# Editing a nanobody against a bacterial ABC transporter

The target, from a bacterial ABC transporter: MQYQLVLQVPADSLEGFDALLEFEDRLISELAGAGDVDGHDFGSGEINFFIITANPNLAFERCVDLLSHVGLLHHVVAAYRSLNSDEYSVVWPKTFHGEFNVA

The starting nanobody, numbered sequentially like the target: QVQLQESGGGLVQAGGSLRLSCAASGNTSSIGAMGWYRQAPGKEREFVAGIYGDAPLYADSVKGRFTISRDNAKNTVYLQMNSLKPEDTAVYYCAALASGELEIYWGQGTQVTVSS

Backbone model:
């Protein structure tokens, strides 16, 4: 079964288009077969990075060191859905409350 | 492909204002972010301002002086530059990033010269 994992960050957390693309390139490297980066999109005040994976928890675990290194771990919301569903389950942060949406 | 065309550059005295425009043409339907970079002689190109979806973002050096806006119906982004300083002198480049693409589209650049 395939899932969509979303890494959602504030738009102002990656200054410039080059920082965004560099981060996306790093995601591709860090995932190394645990998922495929499916691209990015822009919401209302957010940047969304999409990862297609059979194991969204493992895929997120592969991203933690990168997120920490670039200072995003305390700003990111990570959530996944089955490709057959539009309902998201939040993986991170553990204190998340409310609804997760991709705009 | 996407083509970007800047306009509105020129010579202005310090303290003055200019408004830059950048019109996008071609396959524009997926453009998710547009913005401005600048490059002064002998320096690297640097981010100035961008609109990510509908959210503006500014470099610290221009906050409070520059305002970015976007007209989605015209696929055009604007940069209102107020309280210009000689250090704002540069070639200003329009930039665009389409959702899901790994490359930045660049305009040809427009010269802004601020005299003291």
């Amino acid at each position: 079964m395939q899932y969509q994992l979303v890494l959602q960050v504030p738009a102002d957390s990656l200054e410039g288009f080059d920082a965004l693309l560099e981060f996306e390139d790093r995601l591709i490297s860090e995932l190394a077969g645990a998922g495929d980066v499916d691209g990015h999109d822009f919401g209302s005040g957010e940047i969304n990075f999409f990862i297609i994976t059979a194991n969204p928890n493992l895929a997120f675990e592969r991203c933690v060191d990168l997120l920490s290194h670039v200072g995003l771990l305390h700003h990111v919301v990570a959530a996944y859905r089955s490709l057959n569903s539009d309902e998201y389950s939040v993986v991170w942060p553990k204190t998340f409350h409310g609804e997760f949406n991709v705009a | 492909q996407v083509q970007l065309q800047e306009s509105g550059g020129g010579l202005v005295q310090a303290g003055g204002s200019l408004r830059l425009s950048c019109a996008a043409s071609g396959n524009t339907s997926s453009i998710g972010a547009m913005g401005w970079y600048r490059q002064a002689p002998g320096k690297e190109r640097e981010f100035v301002a961008g609109i990510y979806g509908d959210a503006p973002l500014y470099a610290d050096s221009v906050k409070g002086r520059f305002t970015i806006s976007r007209d989605n119906a015209k696929n055009t982004v604007y940069l209102q530059m107020n309280s210009l300083k000689p250090e704002d002198t540069a070639v200003y480049y329009c930039a665009a990033l389409a959702s899901g693409e790994l490359e930045i589209y660049w305009g040809q650049g427009t010269q802004v010269t601020v005299s003291s």

All structures and binding outcomes here are computed, and none has been checked by experiment.

## 1. G32T and L102R

Is the G32T, L102R mutant predicted to be a stronger binder than the start, a weaker one, or no different? Stronger, and both edits carry forward.

In the binder's CDR1, Gly32 only grazes target Phe42, whereas Thr32 packs against it. In CDR3, Leu102 hardly reaches target Leu21 and Glu24, while the long, positive Arg102 forms salt bridges with Glu24 and Asp25. A few contacts elsewhere lapse. Either edit, or both, could explain the gain.

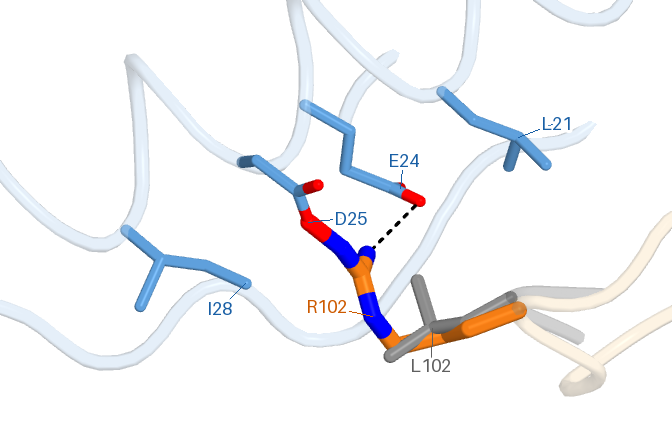
L102R near target Leu21, Glu24, Asp25 and Ile28, with the old side chain gray, the new one orange and target residues blue. Dashes in these pictures mark polar contacts in a single prediction; only those that persist from model to model count as bonds in the text.

## 2. A55Q

Would swapping the best design so far for the A55Q mutant improve predicted binding? No, it is a sideways move, and Ala55 stays.

This CDR2 alanine just brushes Gly45 in a target loop. The longer glutamine packs against that glycine but gains no hydrogen bond, which may be why it adds so little.

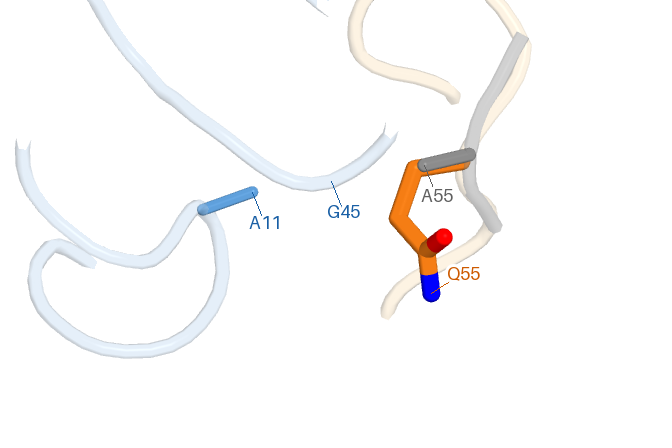
A55Q beside target Ala11 and Gly45.

## 3. L97F

Is it true that L97F would impair recognition of the target? No, recognition is predicted to improve, and Phe97 is kept.

Leu97, in the binder's CDR3, rests on target Phe17 and Leu21. Phenylalanine holds both and also reaches Leu20, His40 and Phe42, so its broad ring probably fills this largely hydrophobic patch better. Binder Ser99 also gains a hydrogen bond to target His40, and binder Tyr37 now packs on target Phe17.

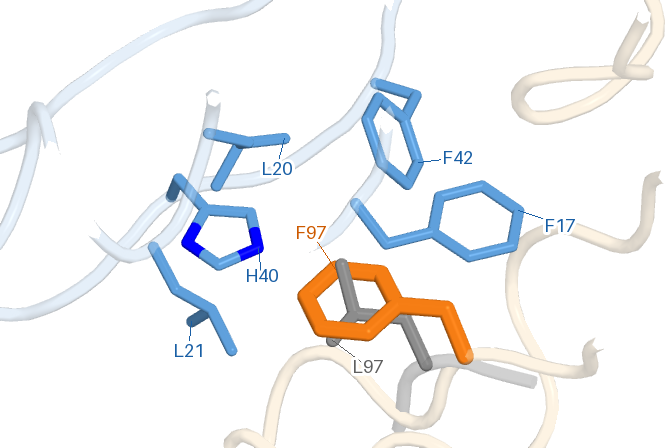
L97F among target Phe17, Leu20, Leu21, His40 and Phe42.

## 4. G35V

Might G35V make the nanobody a weaker binder? Yes, a much weaker one in the prediction, so Gly35 stays.

Valine turns this CDR1 position's faint contact with target Phe17 into real packing. However, binder Tyr37 loses its own packing on Phe17 and its hydrogen bond to target Asp18, and binder Tyr52 loses its bond to the target's Leu14 backbone. The branched side chain likely crowds a spot that was already snug.

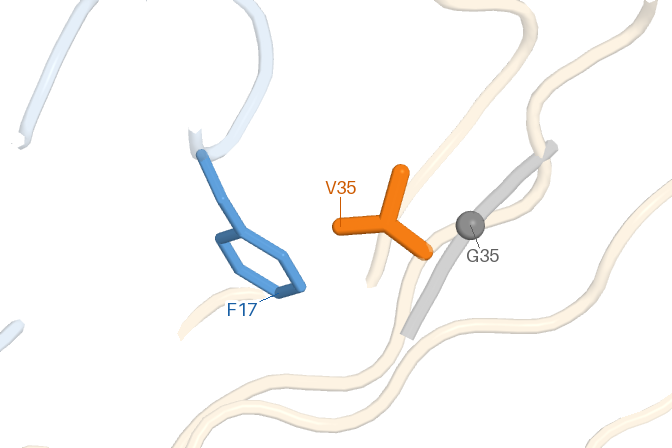
G35V next to target Phe17.

## 5. R102I and I104A

Do R102I and I104A together weaken or strengthen the predicted association? They weaken it greatly, and both are dropped.

In the best design so far, these two CDR3 residues grip a target helix. Arg102 lies on Leu21 and pairs with Glu24 and Asp25, while Ile104 covers Phe17, Asp18 and Leu21. The mutant cannot be placed on the target with confidence, so its contacts are unknown. Losing both a charge and nonpolar bulk is a plausible cause, but their shares cannot be separated.

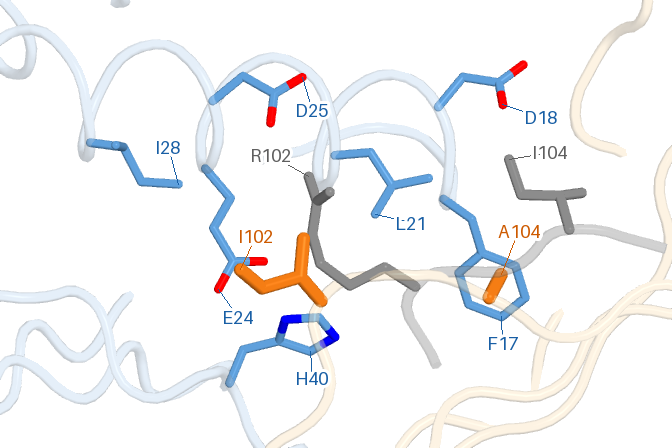
R102I and I104A with target Phe17, Asp18, Leu21, Glu24, Asp25 and His40.

## 6. A95P and F97W

Can the A95P, F97W mutant out-bind the best design so far? No, it is predicted to fall far short, and neither CDR3 edit is kept.

Binder Pro95 sits against target Phe17, as alanine does. Trp97 hydrogen-bonds to target His40 but gives up Phe97's contacts with Phe17 and Leu21. Binder Tyr37, Tyr52 and Ser99 each lose a hydrogen bond. Proline's rigid backbone, tryptophan's bulk or both could be responsible.

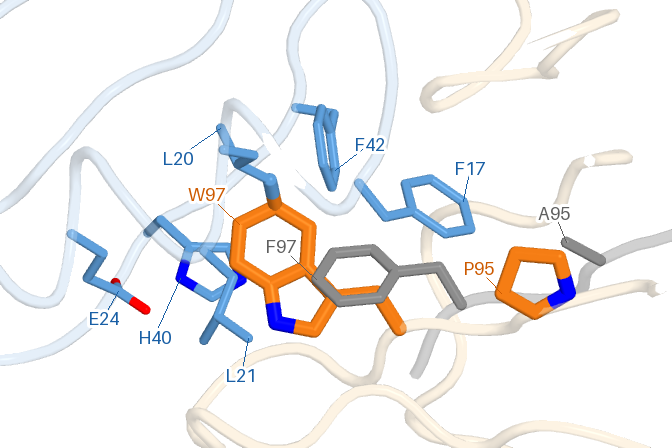
A95P and F97W near target Phe17, Leu20, Leu21, His40 and Phe42.

## 7. G53R

Where does G53R belong: stronger, weaker or unchanged? Predicted binding is essentially unchanged, so Gly53 remains.

This CDR2 glycine scarcely meets target Phe42, whereas arginine hydrogen-bonds to that residue's backbone. Meanwhile, neighboring binder Tyr52 loses its bond to the target's Leu14 backbone and its packing on Ile47. The gain and the losses may simply cancel.

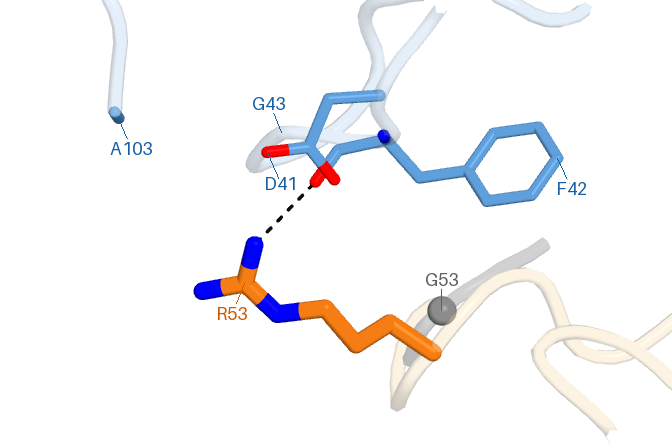
G53R near target Asp41, Phe42, Gly43 and Ala103.

## 8. L57M

Would adopting L57M give us a better binder? No, the prediction is about level, and the edit is set aside.

Leu57 in CDR2 lies against target Ala11 and Asp12. The more flexible methionine keeps both contacts and extends to Glu15. A nonpolar chain cannot pair with that acid's charge, so the extra reach may be worth little.

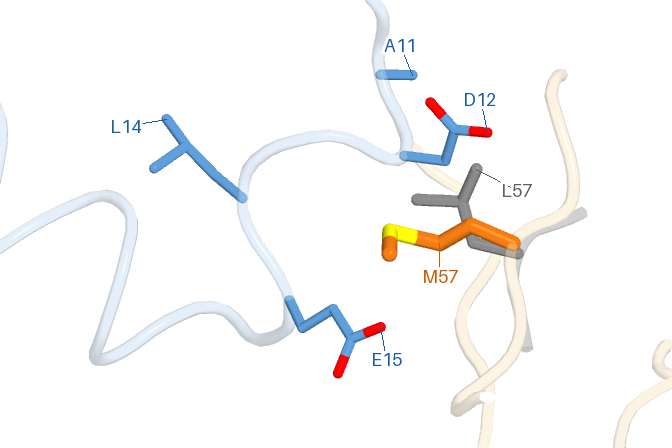
L57M beside target Ala11, Asp12, Leu14 and Glu15.

## 9. F97L and S99D

True or false: F97L with S99D would impair recognition of the target? True, predicted recognition suffers, and both CDR3 edits are discarded.

Back to leucine, binder position 97 retains target Phe17 and Leu21 but loses Leu20, His40 and Phe42. Ser99 packs and hydrogen-bonds with target His40, while Asp99 finds no lasting partner. Since F97L undoes the gain of mutant 3, it probably contributes to the decline; the aspartate's own effect is uncertain.

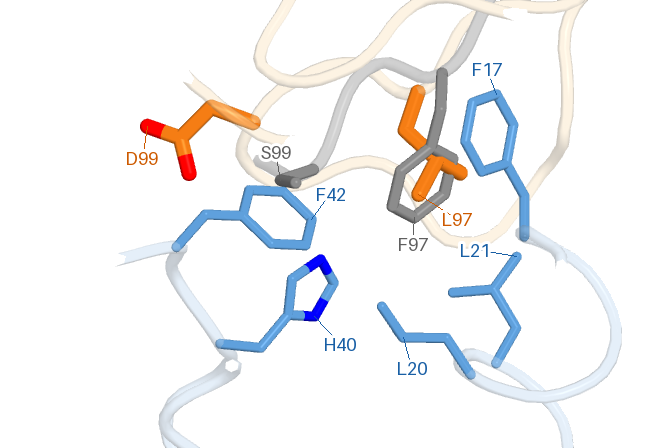
F97L and S99D with target Phe17, Leu20, Leu21, His40 and Phe42.

## 10. F97W

Could you tell whether F97W alone makes a weaker binder? It does, by a wide predicted margin, so Phe97 stays.

Binder Trp97 keeps target Phe17, Leu20, Leu21 and His40 and adds a hydrogen bond to His40, but it loses Phe42. Binder Tyr37 slips off Phe17, and binder Tyr52 and Ser99 each lose a hydrogen bond. The patch seems to have a preferred size, with leucine too small and tryptophan too large. Mutant 6 could therefore have declined even without its proline.

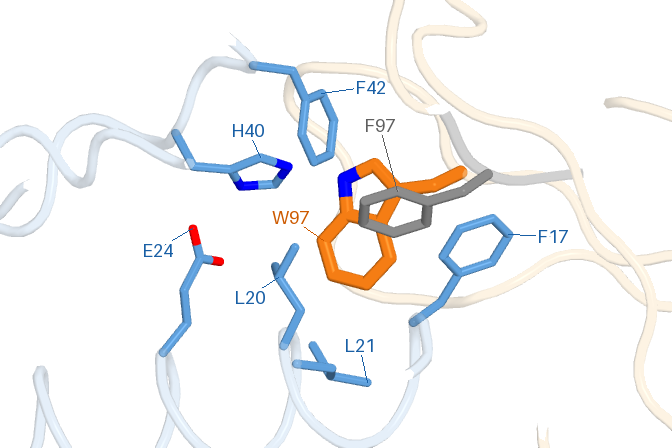
F97W among target Phe17, Leu20, Leu21, Glu24, His40 and Phe42.

## 11. L57I

Does L57I loosen or tighten the binder's predicted hold on the target? It tightens it, and Ile57 joins the best design so far.

Both side chains pack from CDR2 onto target Ala11 and Asp12, so the contacts do not explain the gain. Isoleucine branches closer to the backbone than leucine or methionine, and it may fit better or steady the local shape.

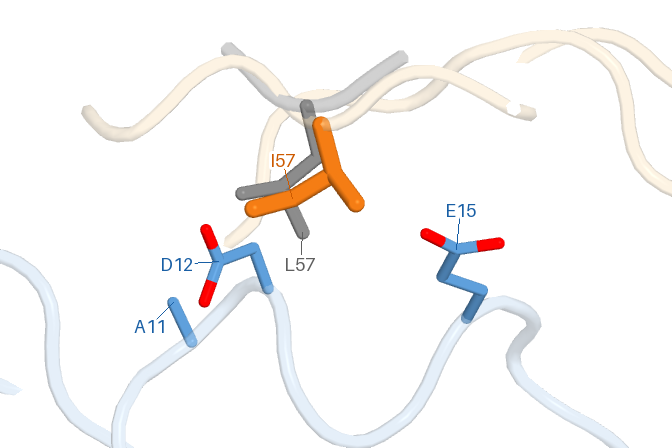
L57I beside target Ala11, Asp12 and Glu15.

## 12. I104W

Can the I104W mutant beat the best design so far? No, its predicted binding is far poorer, and Ile104 is retained.

The CDR3 isoleucine covers target Phe17, Asp18 and Leu21. With tryptophan, the binder shifts on the target, and the new ring meets Phe17 and Phe42 instead. Binder Thr32 leaves Phe42, and binder Tyr37 and Tyr52 lose their bonds to target Asp18 and Leu14, respectively. The ring is probably too bulky for the original arrangement.

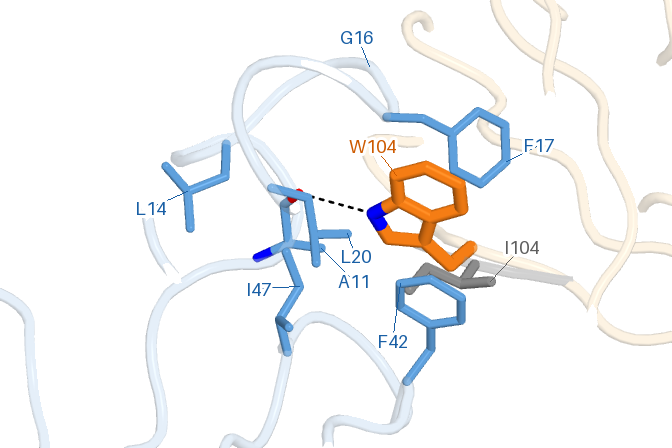
I104W, with the old binder laid onto the new pose, near target Ala11, Leu14, Gly16, Phe17, Leu20, Phe42 and Ile47.

## 13. S99G

Should S99G be filed under stronger, weaker or no change? No real change is predicted, and Ser99 stays.

Glycine gives up this CDR3 serine's hydrogen bond and packing with target His40, leaving only a glancing contact. That bond therefore seems dispensable, which points further toward F97L as the cost in mutant 9, although aspartate remains untested alone.

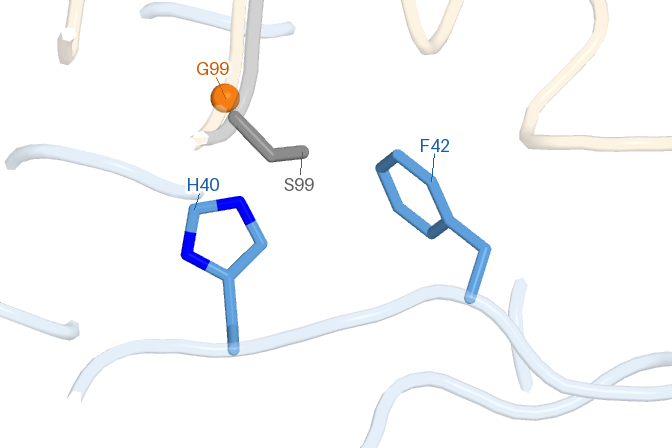
S99G near target His40 and Phe42.

## 14. R102V

Would trading the best design so far for the R102V mutant improve binding? No, it is a large predicted setback, so Arg102 stays.

Short, uncharged valine cannot make this CDR3 arginine's salt bridges to target Glu24 and Asp25, and it hardly reaches Leu21. Binder Ser99 also loses target His40, and binder Tyr37 its packing on Phe17. This single edit suggests that arginine's charge and reach matter, in keeping with mutants 1 and 5.

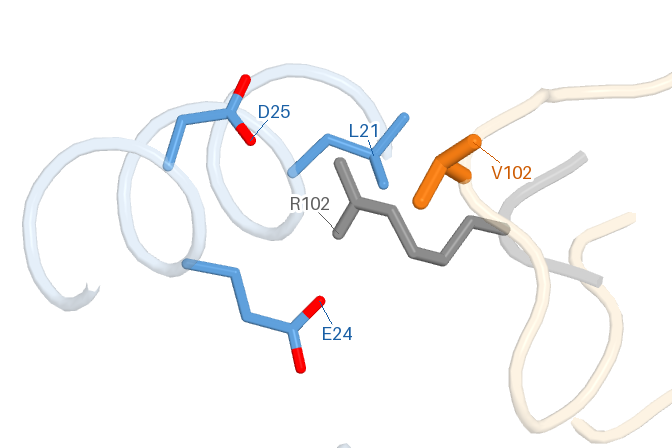
R102V facing target Leu21, Glu24 and Asp25.

## 15. I57V

Is it fair to say that I57V would impair recognition? No, predicted recognition holds steady, and Ile57 remains.

The smaller valine keeps this CDR2 position's contacts with target Ala11 and Asp12 and adds Glu15. Like isoleucine, it branches next to the backbone, which hints that shape counts for more than length here.

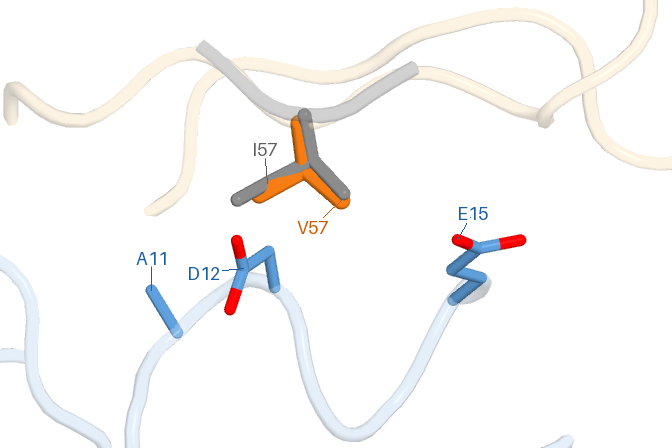
I57V beside target Ala11, Asp12 and Glu15.

## 16. Y52F

Might Y52F leave us with a weaker binder? Yes, it is predicted to be weaker, and Tyr52 is kept.

In CDR2, Tyr52 packs on target Ala11, Phe17, Phe42 and Ile47 and hydrogen-bonds to the backbone of Leu14 and Gly16. Phenylalanine keeps most of the packing, trading Ala11 for Gly16, but without a hydroxyl it loses both bonds. That polar attachment to the target loop is the likely difference.

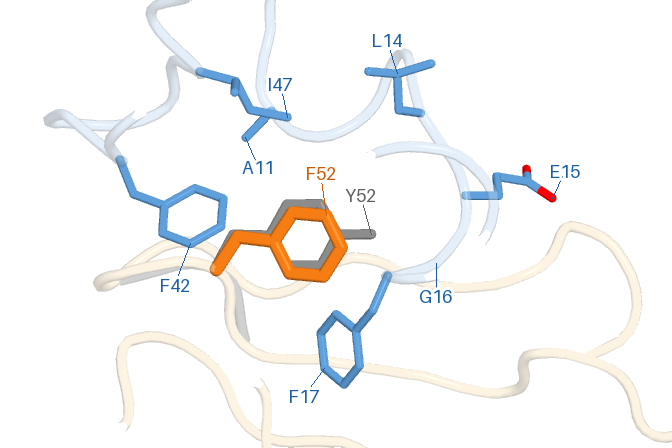
Y52F among target Ala11, Leu14, Glu15, Gly16, Phe17, Phe42 and Ile47.

## What this target wants from a binder

The best design overall is mutant 11, carrying G32T, L57I, L97F and L102R. It is predicted to bind far better than the start, with a confidently modelled interface.

Its sequence is: QVQLQESGGGLVQAGGSLRLSCAASGNTSSITAMGWYRQAPGKEREFVAGIYGDAPIYADSVKGRFTISRDNAKNTVYLQMNSLKPEDTAVYYCAAFASGEREIYWGQGTQVTVSS

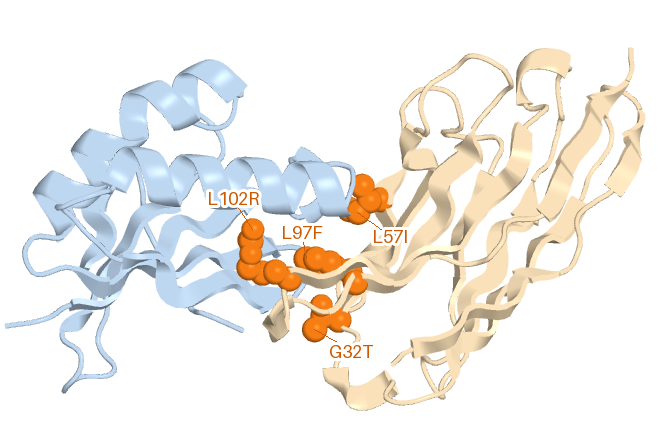
The final complex, with the target pale blue, the binder pale orange and side chains that differ from the start as orange spheres.

The predictions favor close packing around target Phe17 and Phe42. Binder position 97 does best with phenylalanine, which spans those rings along with Leu20, Leu21 and His40. Binder Ala33, Ala95 and Ile104 also enclose Phe17, while Thr32 rests on Phe42, though its benefit is never isolated.

Around that core, the predictions favor polar groups with specific partners. Binder Arg102 supplies a long, positive side chain for target Glu24 and Asp25, and binder Tyr52 a hydroxyl for the Leu14 and Gly16 backbone. Framework Tyr37, never edited, bonds to target Phe17's backbone and to Asp18. Against target Ala11 and Asp12, binder position 57 prefers isoleucine or valine. The single edits at binder positions 53, 55 and 99 make little difference.

The changes to avoid, by these predictions, are those that crowd the core, such as valine at binder position 35 or tryptophan at 97 or 104, and those that remove Arg102's charge or Tyr52's hydroxyl.